The target is a bacterial aminoglycoside N(6')-acetyltransferase type 1.

Target sequence: MSSIKPCTSPEQAGWLQLRMALWPADRAVHLQEMQELCAQPDRYAQFVAYSSLGEPQGLVEVALRSDYVNGTDSSPVGFLEGLYVAPGFRQQGIAAMLVNIAQRWVKEQGCTEMASDALLDNTSSHAMHRALGFEETERVVYFRKLLS

Starting minibinder sequence: MRLRRVYRLKDGSILLIEAFLSPDDPSILIAEIEYRGERYVLEFPFDRSKRVEVRFLEFFLSFSVMRGRLRVEVLGSSIEV

Modelled complex:
């Protein structure tokens, strides 16, 4: 049976470990970003799931966006910034539990939509988003021509 | 590293922000802003390890790097919520 706790300080057990597994960066960069996120609890929320033995299993980071987010009809919206489940804990419903707590927080902030994005060629992420209840709205490609 | 953000304002207009590191000098952040039909270009020193706070008319802008990507945070009472 898993439990989920909010990350209200950079010292939240397992948060740094999971964050470093999800995004490559130095420890000092992570700690600075984690401090900034915790300093703005009205705009950002982070949660870690733990096993019954207290092992960190997964991480979700969510933000509020007040700009125009592709594929949405309201403002502000929640935005799923990151979702990670450690390899040993996958296929146990932990990602769904983390997304559910994130969307609860987003609803508590007054939002009716939560958005996310993924790279066009990341088909496993597309499948995961659909399994978690997101619907695909738009695909975007960017073109650039350098001028001499 | 580049971002584009569009904010709807209460009067029905938009605030468009495009920000990127100068191609000639990556220690310089360029912010191109469109606001009520006018175009503005801001340039300022930028360190990826710090945040840069700028007053632009009635807005407070904060530029930083988060999760390896450029981020802007905008505060202003005229933004539609």
């Amino acid at each position: 049976m898993s439990s989920i706790k909010p990350c209200t300080s950079p010292e939240q057990a397992g948060w740094l470990q999971l964050r470093m597994a999800l995004w490559p960066a130095d420890r000092a960069v992570h700690l600075q970003e984690m401090q900034e996120l915790c300093a703005q609890p009205d705009r950002y929320a982070q949660f870690v799931a733990y096993s019954s033995l207290g092992e960190p299993q997964g991480l979700v980071e969510v933000a509020l966006r007040s700009d125009y987010v592709n594929g949405t009809d309201s403002s502000p919206v929640g935005f799923l910034e990151g979702l990670y489940v450690a390899p040993g804990f996958r296929q146990q419903g932990i990602a769904a539990m983390l997304v559910n707590i994130a969307q609860r927080w987003v609803k508590e902030q007054g939002c009716t939509e939560m958005a996310s994005d993924a790279l066009l060629d990341n088909t496993s992420s597309h499948a995961m988003h659909r399994a978690l209840g997101f619907e695909e709205t738009e695909r975007v490609v960017y073109f650039r021509k350098l001028l001499s | 590293m580049r971002l584009r953000r569009v904010y709807r304002l209460k009067d029905g207009s938009i605030l468009l922000i495009e920000a990127f590191l100068s191609p000639d000098d990556p220690s310089i952040l360029i912010a191109e802003i469109e606001y009520r039909g006018e175009r503005y270009v801001l340039e300022f020193p930028f360190d990826r390890s710090k945040r840069v706070e700028v007053r632009f008319l009635e807005f407070f802008l904060s530029f930083s790097v988060m999760r390896g990507r450029l981020r802007v945070e905008v505060l202003g009472s005229s933004i539609e919520v």

All structures and binding outcomes described here were predicted by computer, and none was measured.

## Design 1: Y7D + R51M + E80A

In the starting binder, the initial baseline, Tyr7 lay on the first strand against target Ser66 and Asp67. Two binder loop residues made only glancing contact: Arg51 with target Glu36 and Gln40, and Glu80 with target Ser75.

The modelled interaction got weaker, so the baseline stood. Asp7 touched only target Asp67, Met51 and Ala80 made no lasting contact, and binder Arg5 lost its salt bridge to Asp67. Replacing a ring with a carboxylate beside another carboxylate may have hurt.

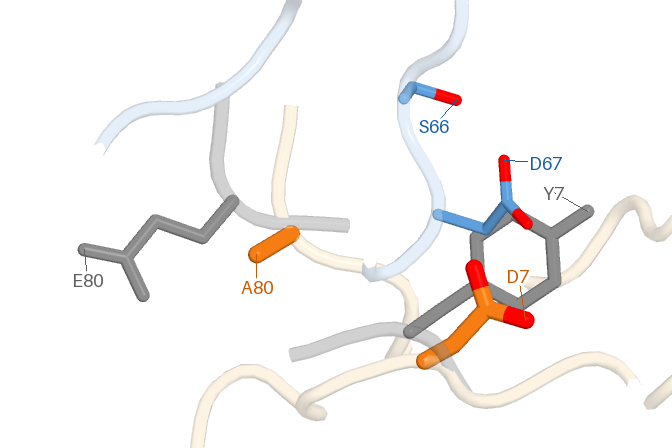
Y7D and E80A are shown with target Ser66 and Asp67, with old side chains in gray, new ones in orange and target residues in blue. The close-ups each come from a single predicted structure, whose polar contacts are dashed; a bond that most other predictions lack is treated as absent in the text.

## Design 2: R5K + M66K + E73H

Binder Arg5 paired with target Asp67, while Met66, on strand 6, rested against target Glu33 and Leu37. On strand 7, binder Glu73 hydrogen-bonded to target Gln40 and Tyr44 and formed a salt bridge with Arg43.

This design was expected to be a much weaker binder and was dropped. It had no reliable placement on the target, so its contacts could not be read. Putting a charge beside a leucine and removing a carboxylate from its partners were both plausible costs.

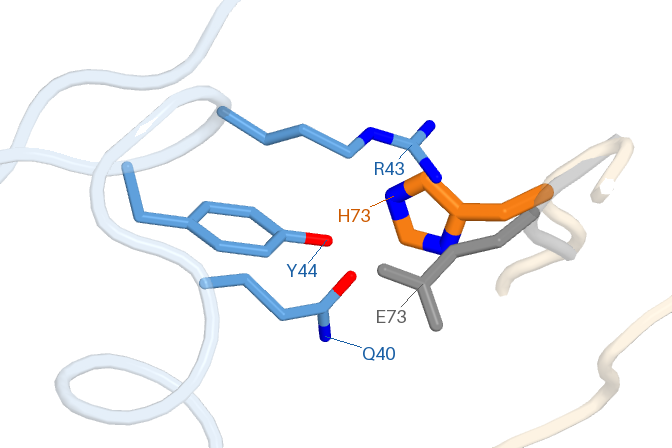
E73H is overlaid on the baseline pose near target Gln40, Arg43 and Tyr44.

## Design 3: Y7W + K50L + R69K

Binder Tyr7 sat against target Ser66 and Asp67. Binder Lys50, in a loop, grazed target Gln32, and Arg69, on strand 7, grazed target Asp117.

The modelled interface improved, and all three substitutions entered the baseline. Trp7 kept both contacts and added a hydrogen bond to target Ser66, while Leu50 stayed peripheral and Lys69 had no stable partner. An indole offers a broad face and a hydrogen-bond donor, making Trp7 the likeliest contributor, although it was not tested alone.

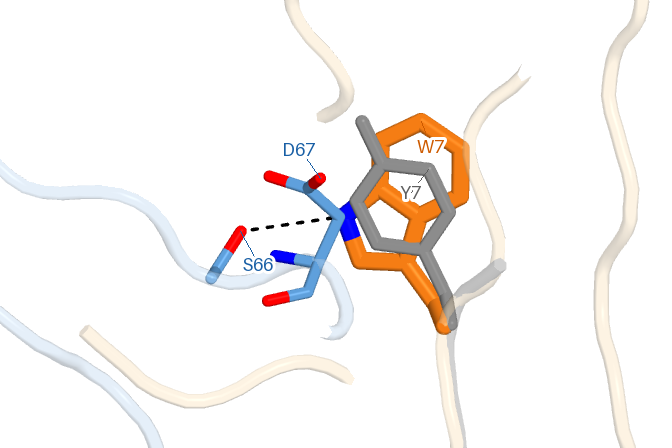
Y7W is shown beside target Ser66 and Asp67.

## Design 4: R67Y + E73S

Binder Arg67 reached from a loop to form salt bridges with target Glu61 and Glu81, despite the like charge of target Arg19 nearby. It also lay against target Trp23, and its backbone hydrogen-bonded to Glu33. Binder Glu73 now leaned on target Arg43 and Tyr44, still bonding to Gln40 and Tyr44.

The pair was predicted to be strongly deleterious and was rejected. No dependable binding arrangement emerged. Tyrosine cannot neutralize two glutamates, and serine lacks glutamate's reach, so two polar anchors were probably lost together.

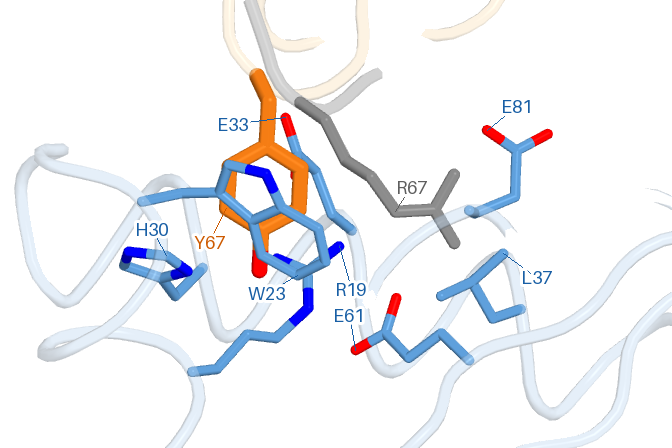
R67Y is overlaid on the baseline pose among target residues including Trp23, Glu61 and Glu81.

## Design 5: R8V + L50P + R71Y

Binder Arg8 had no regular partner, and Leu50 skimmed target Gln32. Arg71, on the binder's strand 7, formed a salt bridge with target Glu36 and a hydrogen bond with Tyr44.

The modelled interface deteriorated sharply, leaving the baseline unchanged. Val8 remained free, Pro50 settled against target Gln32 and Glu36, and Tyr71 touched and hydrogen-bonded to target Glu81. These new contacts apparently could not replace the arginine's interactions, though proline may also have strained the loop.

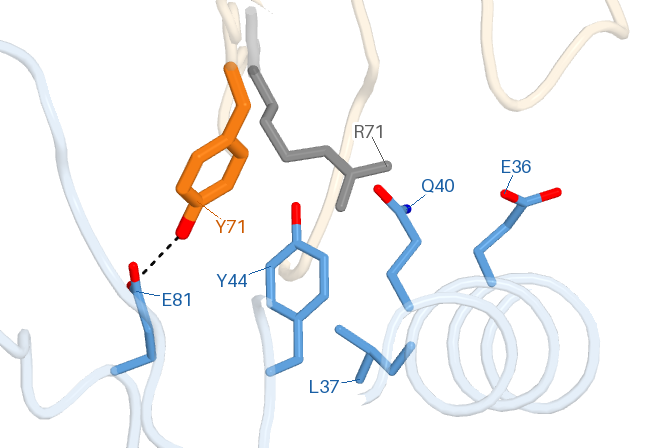
R71Y is shown with target residues including Glu36, Tyr44 and Glu81.

## Design 6: R51L + R67L + E73P

In this baseline, binder Arg51 had a salt bridge to target Glu36. Binder Arg67 paired with target Glu61 and Glu81, and Glu73 bonded to target Gln40 and Tyr44.

A far weaker binder was expected, and the design was set aside. The model could not position it with any certainty. Three charged side chains had become nonpolar against a largely polar surface, and proline, lacking a backbone NH, could also have disrupted the strand.

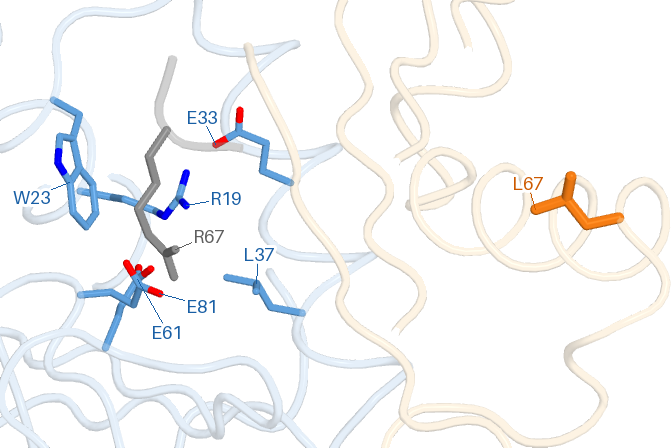
R67L is overlaid on the baseline pose near target Trp23, Glu61 and Glu81.

## Design 7: W7R + M66R + E73D

Binder Trp7 engaged target Ser66 and Asp67, Met66 covered target Glu33 and Leu37, and Glu73 bonded to target Gln40 and Tyr44.

The modelled interaction became much weaker, and nothing was kept. The binding geometry was too uncertain to interpret. Both arginines were introduced near acidic target residues and aspartate preserved the negative charge, which suggests that matching charges was insufficient without the right shape and reach.

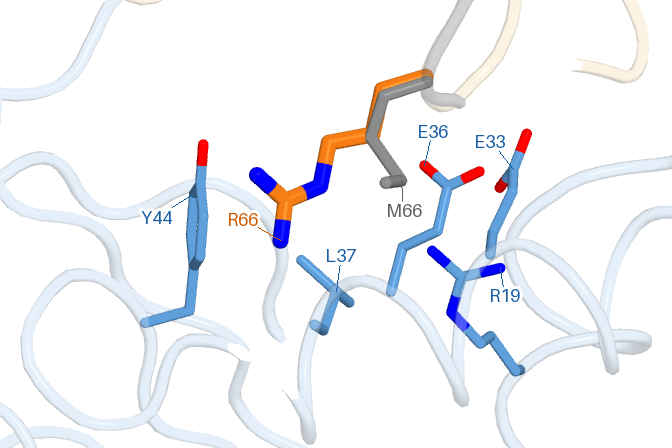
M66R is overlaid on the baseline pose near target Glu33, Glu36 and Leu37.

## Design 8: V6R + W7Y + V65I

Binder Val6 made a backbone-to-backbone hydrogen bond with target Tyr68, and Trp7 bonded to target Ser66 while resting against it and Asp67. Binder Val65, on strand 6, brushed target Glu33.

These substitutions were predicted to be deleterious and were not adopted. Arg6 retained the backbone bond and added contact with target Tyr68, while Ile65 remained marginal. Tyr7 lost the hydrogen bond to target Ser66, supporting the idea that tryptophan had helped in design 3.

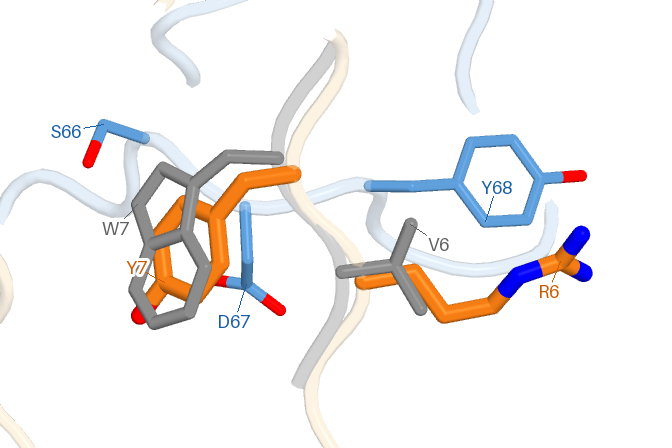
W7Y and V6R are shown beside target Ser66, Asp67 and Tyr68.

## Design 9: M66V + E73W

Binder Met66 lay against target Glu33 and Leu37, and Glu73 fitted among target Gln40, Arg43 and Tyr44.

The baseline stayed, as this design was expected to bind far more weakly. No convincing complex was predicted. Valine may have been too short to reach the target helix, while tryptophan brought bulk in place of hydrogen-bond acceptors. Either could have been responsible.

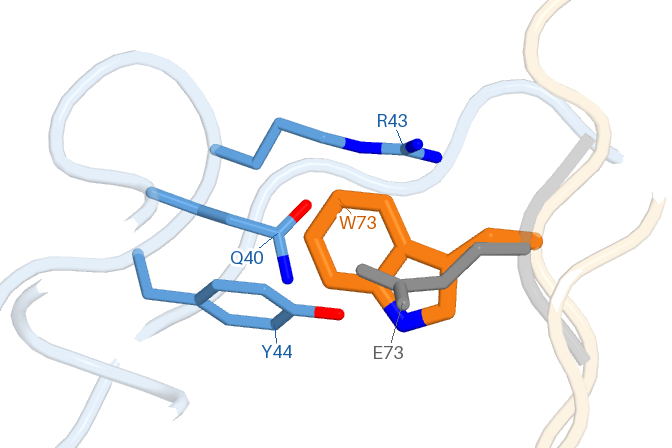
E73W is overlaid on the baseline pose beside target Gln40, Arg43 and Tyr44.

## Design 10: S64F + R67Q + L75Y

Binder Ser64 and Leu75, on strands 6 and 7, lightly touched target Glu36 and Arg43, respectively. Binder Arg67 held its two salt bridges to target Glu61 and Glu81.

The modelled interface deteriorated greatly, and the design was discarded. Phe64 grazed target Tyr44, and Tyr75 leaned on target Arg43. Gln67 preserved the contact with target Trp23 and the backbone bond to Glu33, but exchanged both salt bridges for a hydrogen bond to Glu61. Together with the tyrosine and leucine variants, this suggested a need for positive charge here.

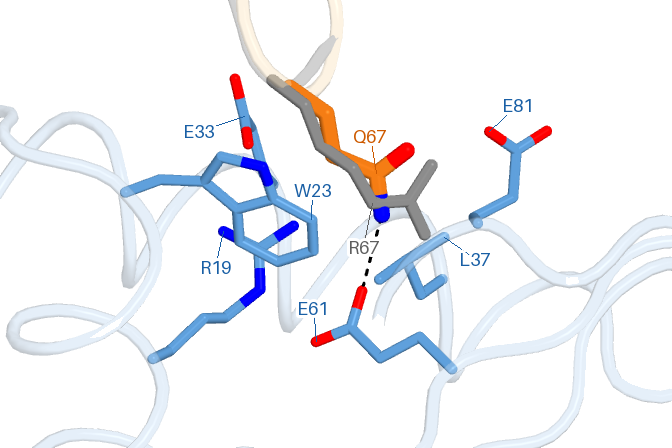
R67Q is shown among target residues including Trp23, Glu33, Glu61 and Glu81.

## Design 11: M66F + E73Q + E80L

Binder Met66 contacted target Glu33 and Leu37, Glu73 bonded to target Gln40 and Tyr44, and Glu80 just reached target Ser66.

The modelled interaction weakened, so the baseline was retained. Phe66 kept methionine's contacts and added target Glu36, whereas Leu80 had no consistent partner. Gln73 held only the hydrogen bond to target Tyr44. The neutral amide's loss of contact with target Gln40 and Arg43 may have outweighed any benefit from the ring.

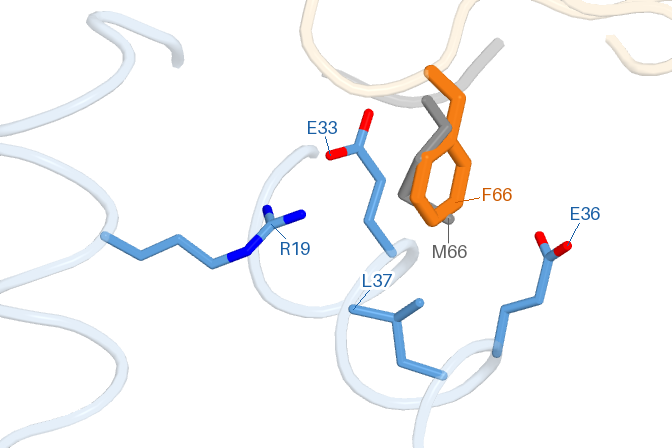
M66F is shown near target Glu33, Glu36 and Leu37.

## Design 12: R8F + I79L

Binder Arg8, on the first strand, made no persistent contact, and Ile79, in a loop, lightly brushed target Ser66.

The combination was predicted to be highly deleterious and was not carried forward. Phe8 gained contact with target Tyr68, and Leu79 remained peripheral. Binder Glu73 came near the like-charged target Glu36, but the contacts did not clearly explain so large a loss.

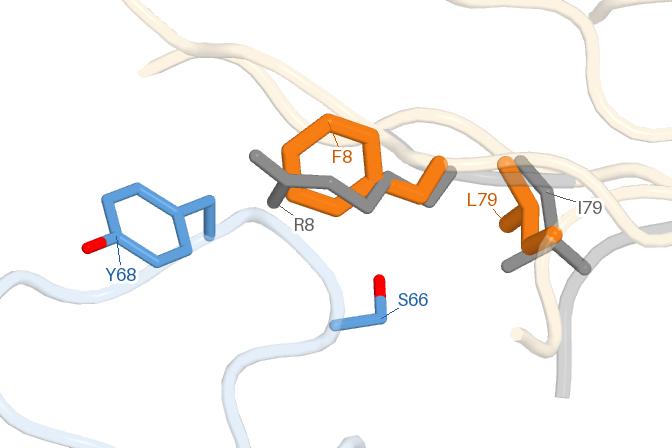
R8F and I79L are shown with target Ser66 and Tyr68.

## Design 13: R8F + E73N + E80I

Binder Arg8 was again unpartnered, Glu73 bonded to target Gln40 and Tyr44, and Glu80 skimmed target Ser66.

This design was expected to be a weaker binder and did not replace the baseline. Phe8 met target Tyr68, and Ile80 grazed target Ser75. Asn73 retained contact with target Arg43 and the bond to Tyr44 but, like glutamine, missed Gln40, a possible cost. The loss was smaller than in design 12, so R8F alone probably did not account for that result.

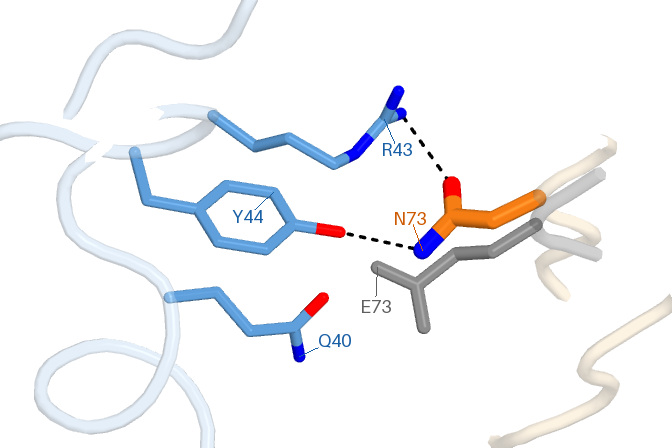
E73N is shown with target Gln40, Arg43 and Tyr44.

## Design 14: E73K + L75Y

Binder Glu73 sat beside target Arg43, bonding to Gln40 and Tyr44, while Leu75 made slight contact with the same arginine.

The modelled interaction got far weaker, and both substitutions were rejected. Lys73 bonded to target Gln40 but lost Tyr44 and placed a positive charge against Arg43, a likely source of repulsion. Tyr75 only grazed target Gln40, and binder Trp7 no longer lay against target Ser66.

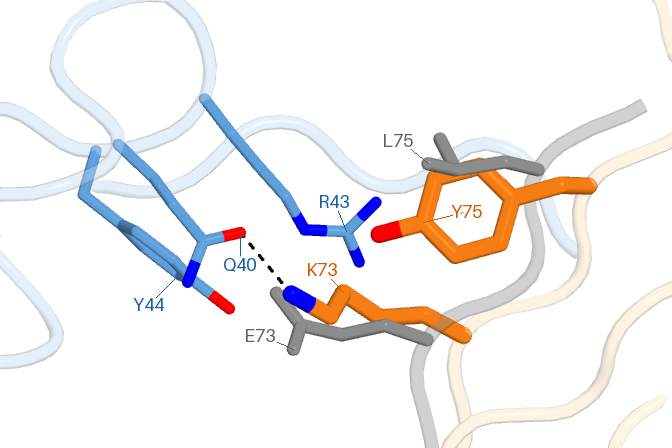
E73K and L75Y are shown near target Gln40, Arg43 and Tyr44.

## Design 15: V6R + I14L + E73F

Binder Val6 bonded through its backbone to target Tyr68, and Ile14, on strand 2, had no steady partner. Glu73 made its hydrogen bonds to target Gln40 and Tyr44.

The baseline held, because the modelled interface deteriorated markedly. Arg6 kept the backbone bond, and both it and Leu14 rested against target Tyr68. Phe73 touched target Arg43 but could make neither hydrogen bond, probably an important loss. Binder Trp7 again stopped resting against target Ser66.

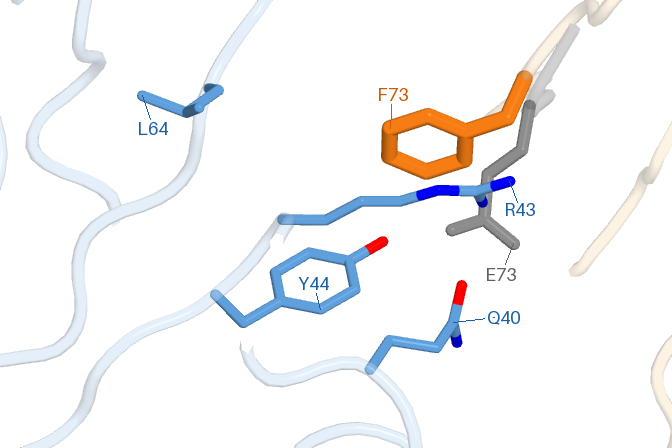
E73F is shown with target Gln40, Arg43, Tyr44 and Leu64.

## Design 16: R51K + V74L

Binder Arg51 formed a salt bridge from its loop to target Glu36, and Val74, on strand 7, had only fringe contact with target Arg43.

The pair was predicted to be beneficial and became the new baseline. Lys51 preserved the salt bridge, and Leu74 stayed at the fringe. Both substitutions conserved the original chemistry, and their contacts did not explain the gain or show which one supplied it.

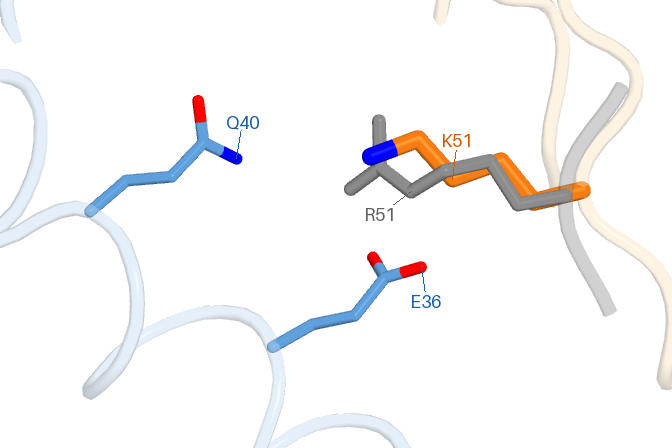
R51K is shown beside target Glu36 and Gln40.

## What the predictions favor

Design 16 was the best overall, carrying Y7W + K50L + R51K + R69K + V74L. It had a confidently modelled interface and was expected to be a stronger binder than the starting design.

Final sequence: MRLRRVWRLKDGSILLIEAFLSPDDPSILIAEIEYRGERYVLEFPFDRSLKVEVRFLEFFLSFSVMRGKLRVELLGSSIEV

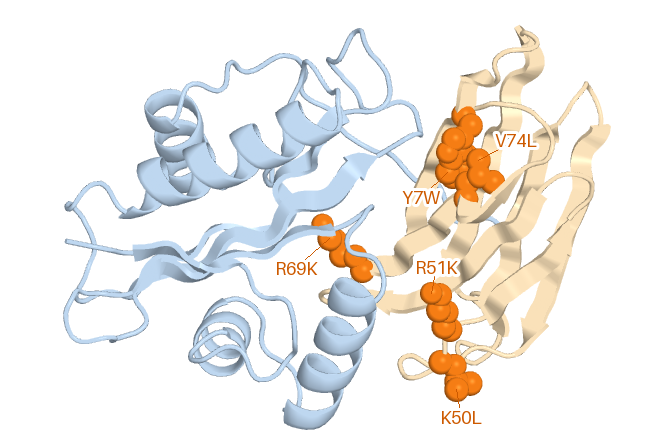
The final complex is shown with the target in pale blue, the binder in pale orange and side chains that differ from the start as orange spheres.

The predictions favored positive binder side chains facing the target's acidic residues: Arg67 at Glu61 and Glu81, Arg71 and Lys51 at Glu36, and Arg5 at Asp67. They also favored binder Glu73, which hydrogen-bonded to both target Gln40 and Tyr44. Every design replacing it fared worse, although each carried other substitutions too.

The preferred packing came from a large, hydrogen-bonding ring, binder Trp7, at target Ser66 and Asp67, and from flexible, uncharged Met66 against target Glu33, Glu36 and Leu37. Backbone hydrogen bonds from binder Val6 to target Tyr68, and from Ser49 to target Gln32, completed the interface.

The predictions argued against neutralizing binder Arg67 or Arg71, placing a charge at binder positions 7 or 66, and shortening, neutralizing or reversing Glu73. Extra side-chain contact with target Tyr68 never accompanied a predicted gain, whereas both modelled improvements left the central polar residues in place.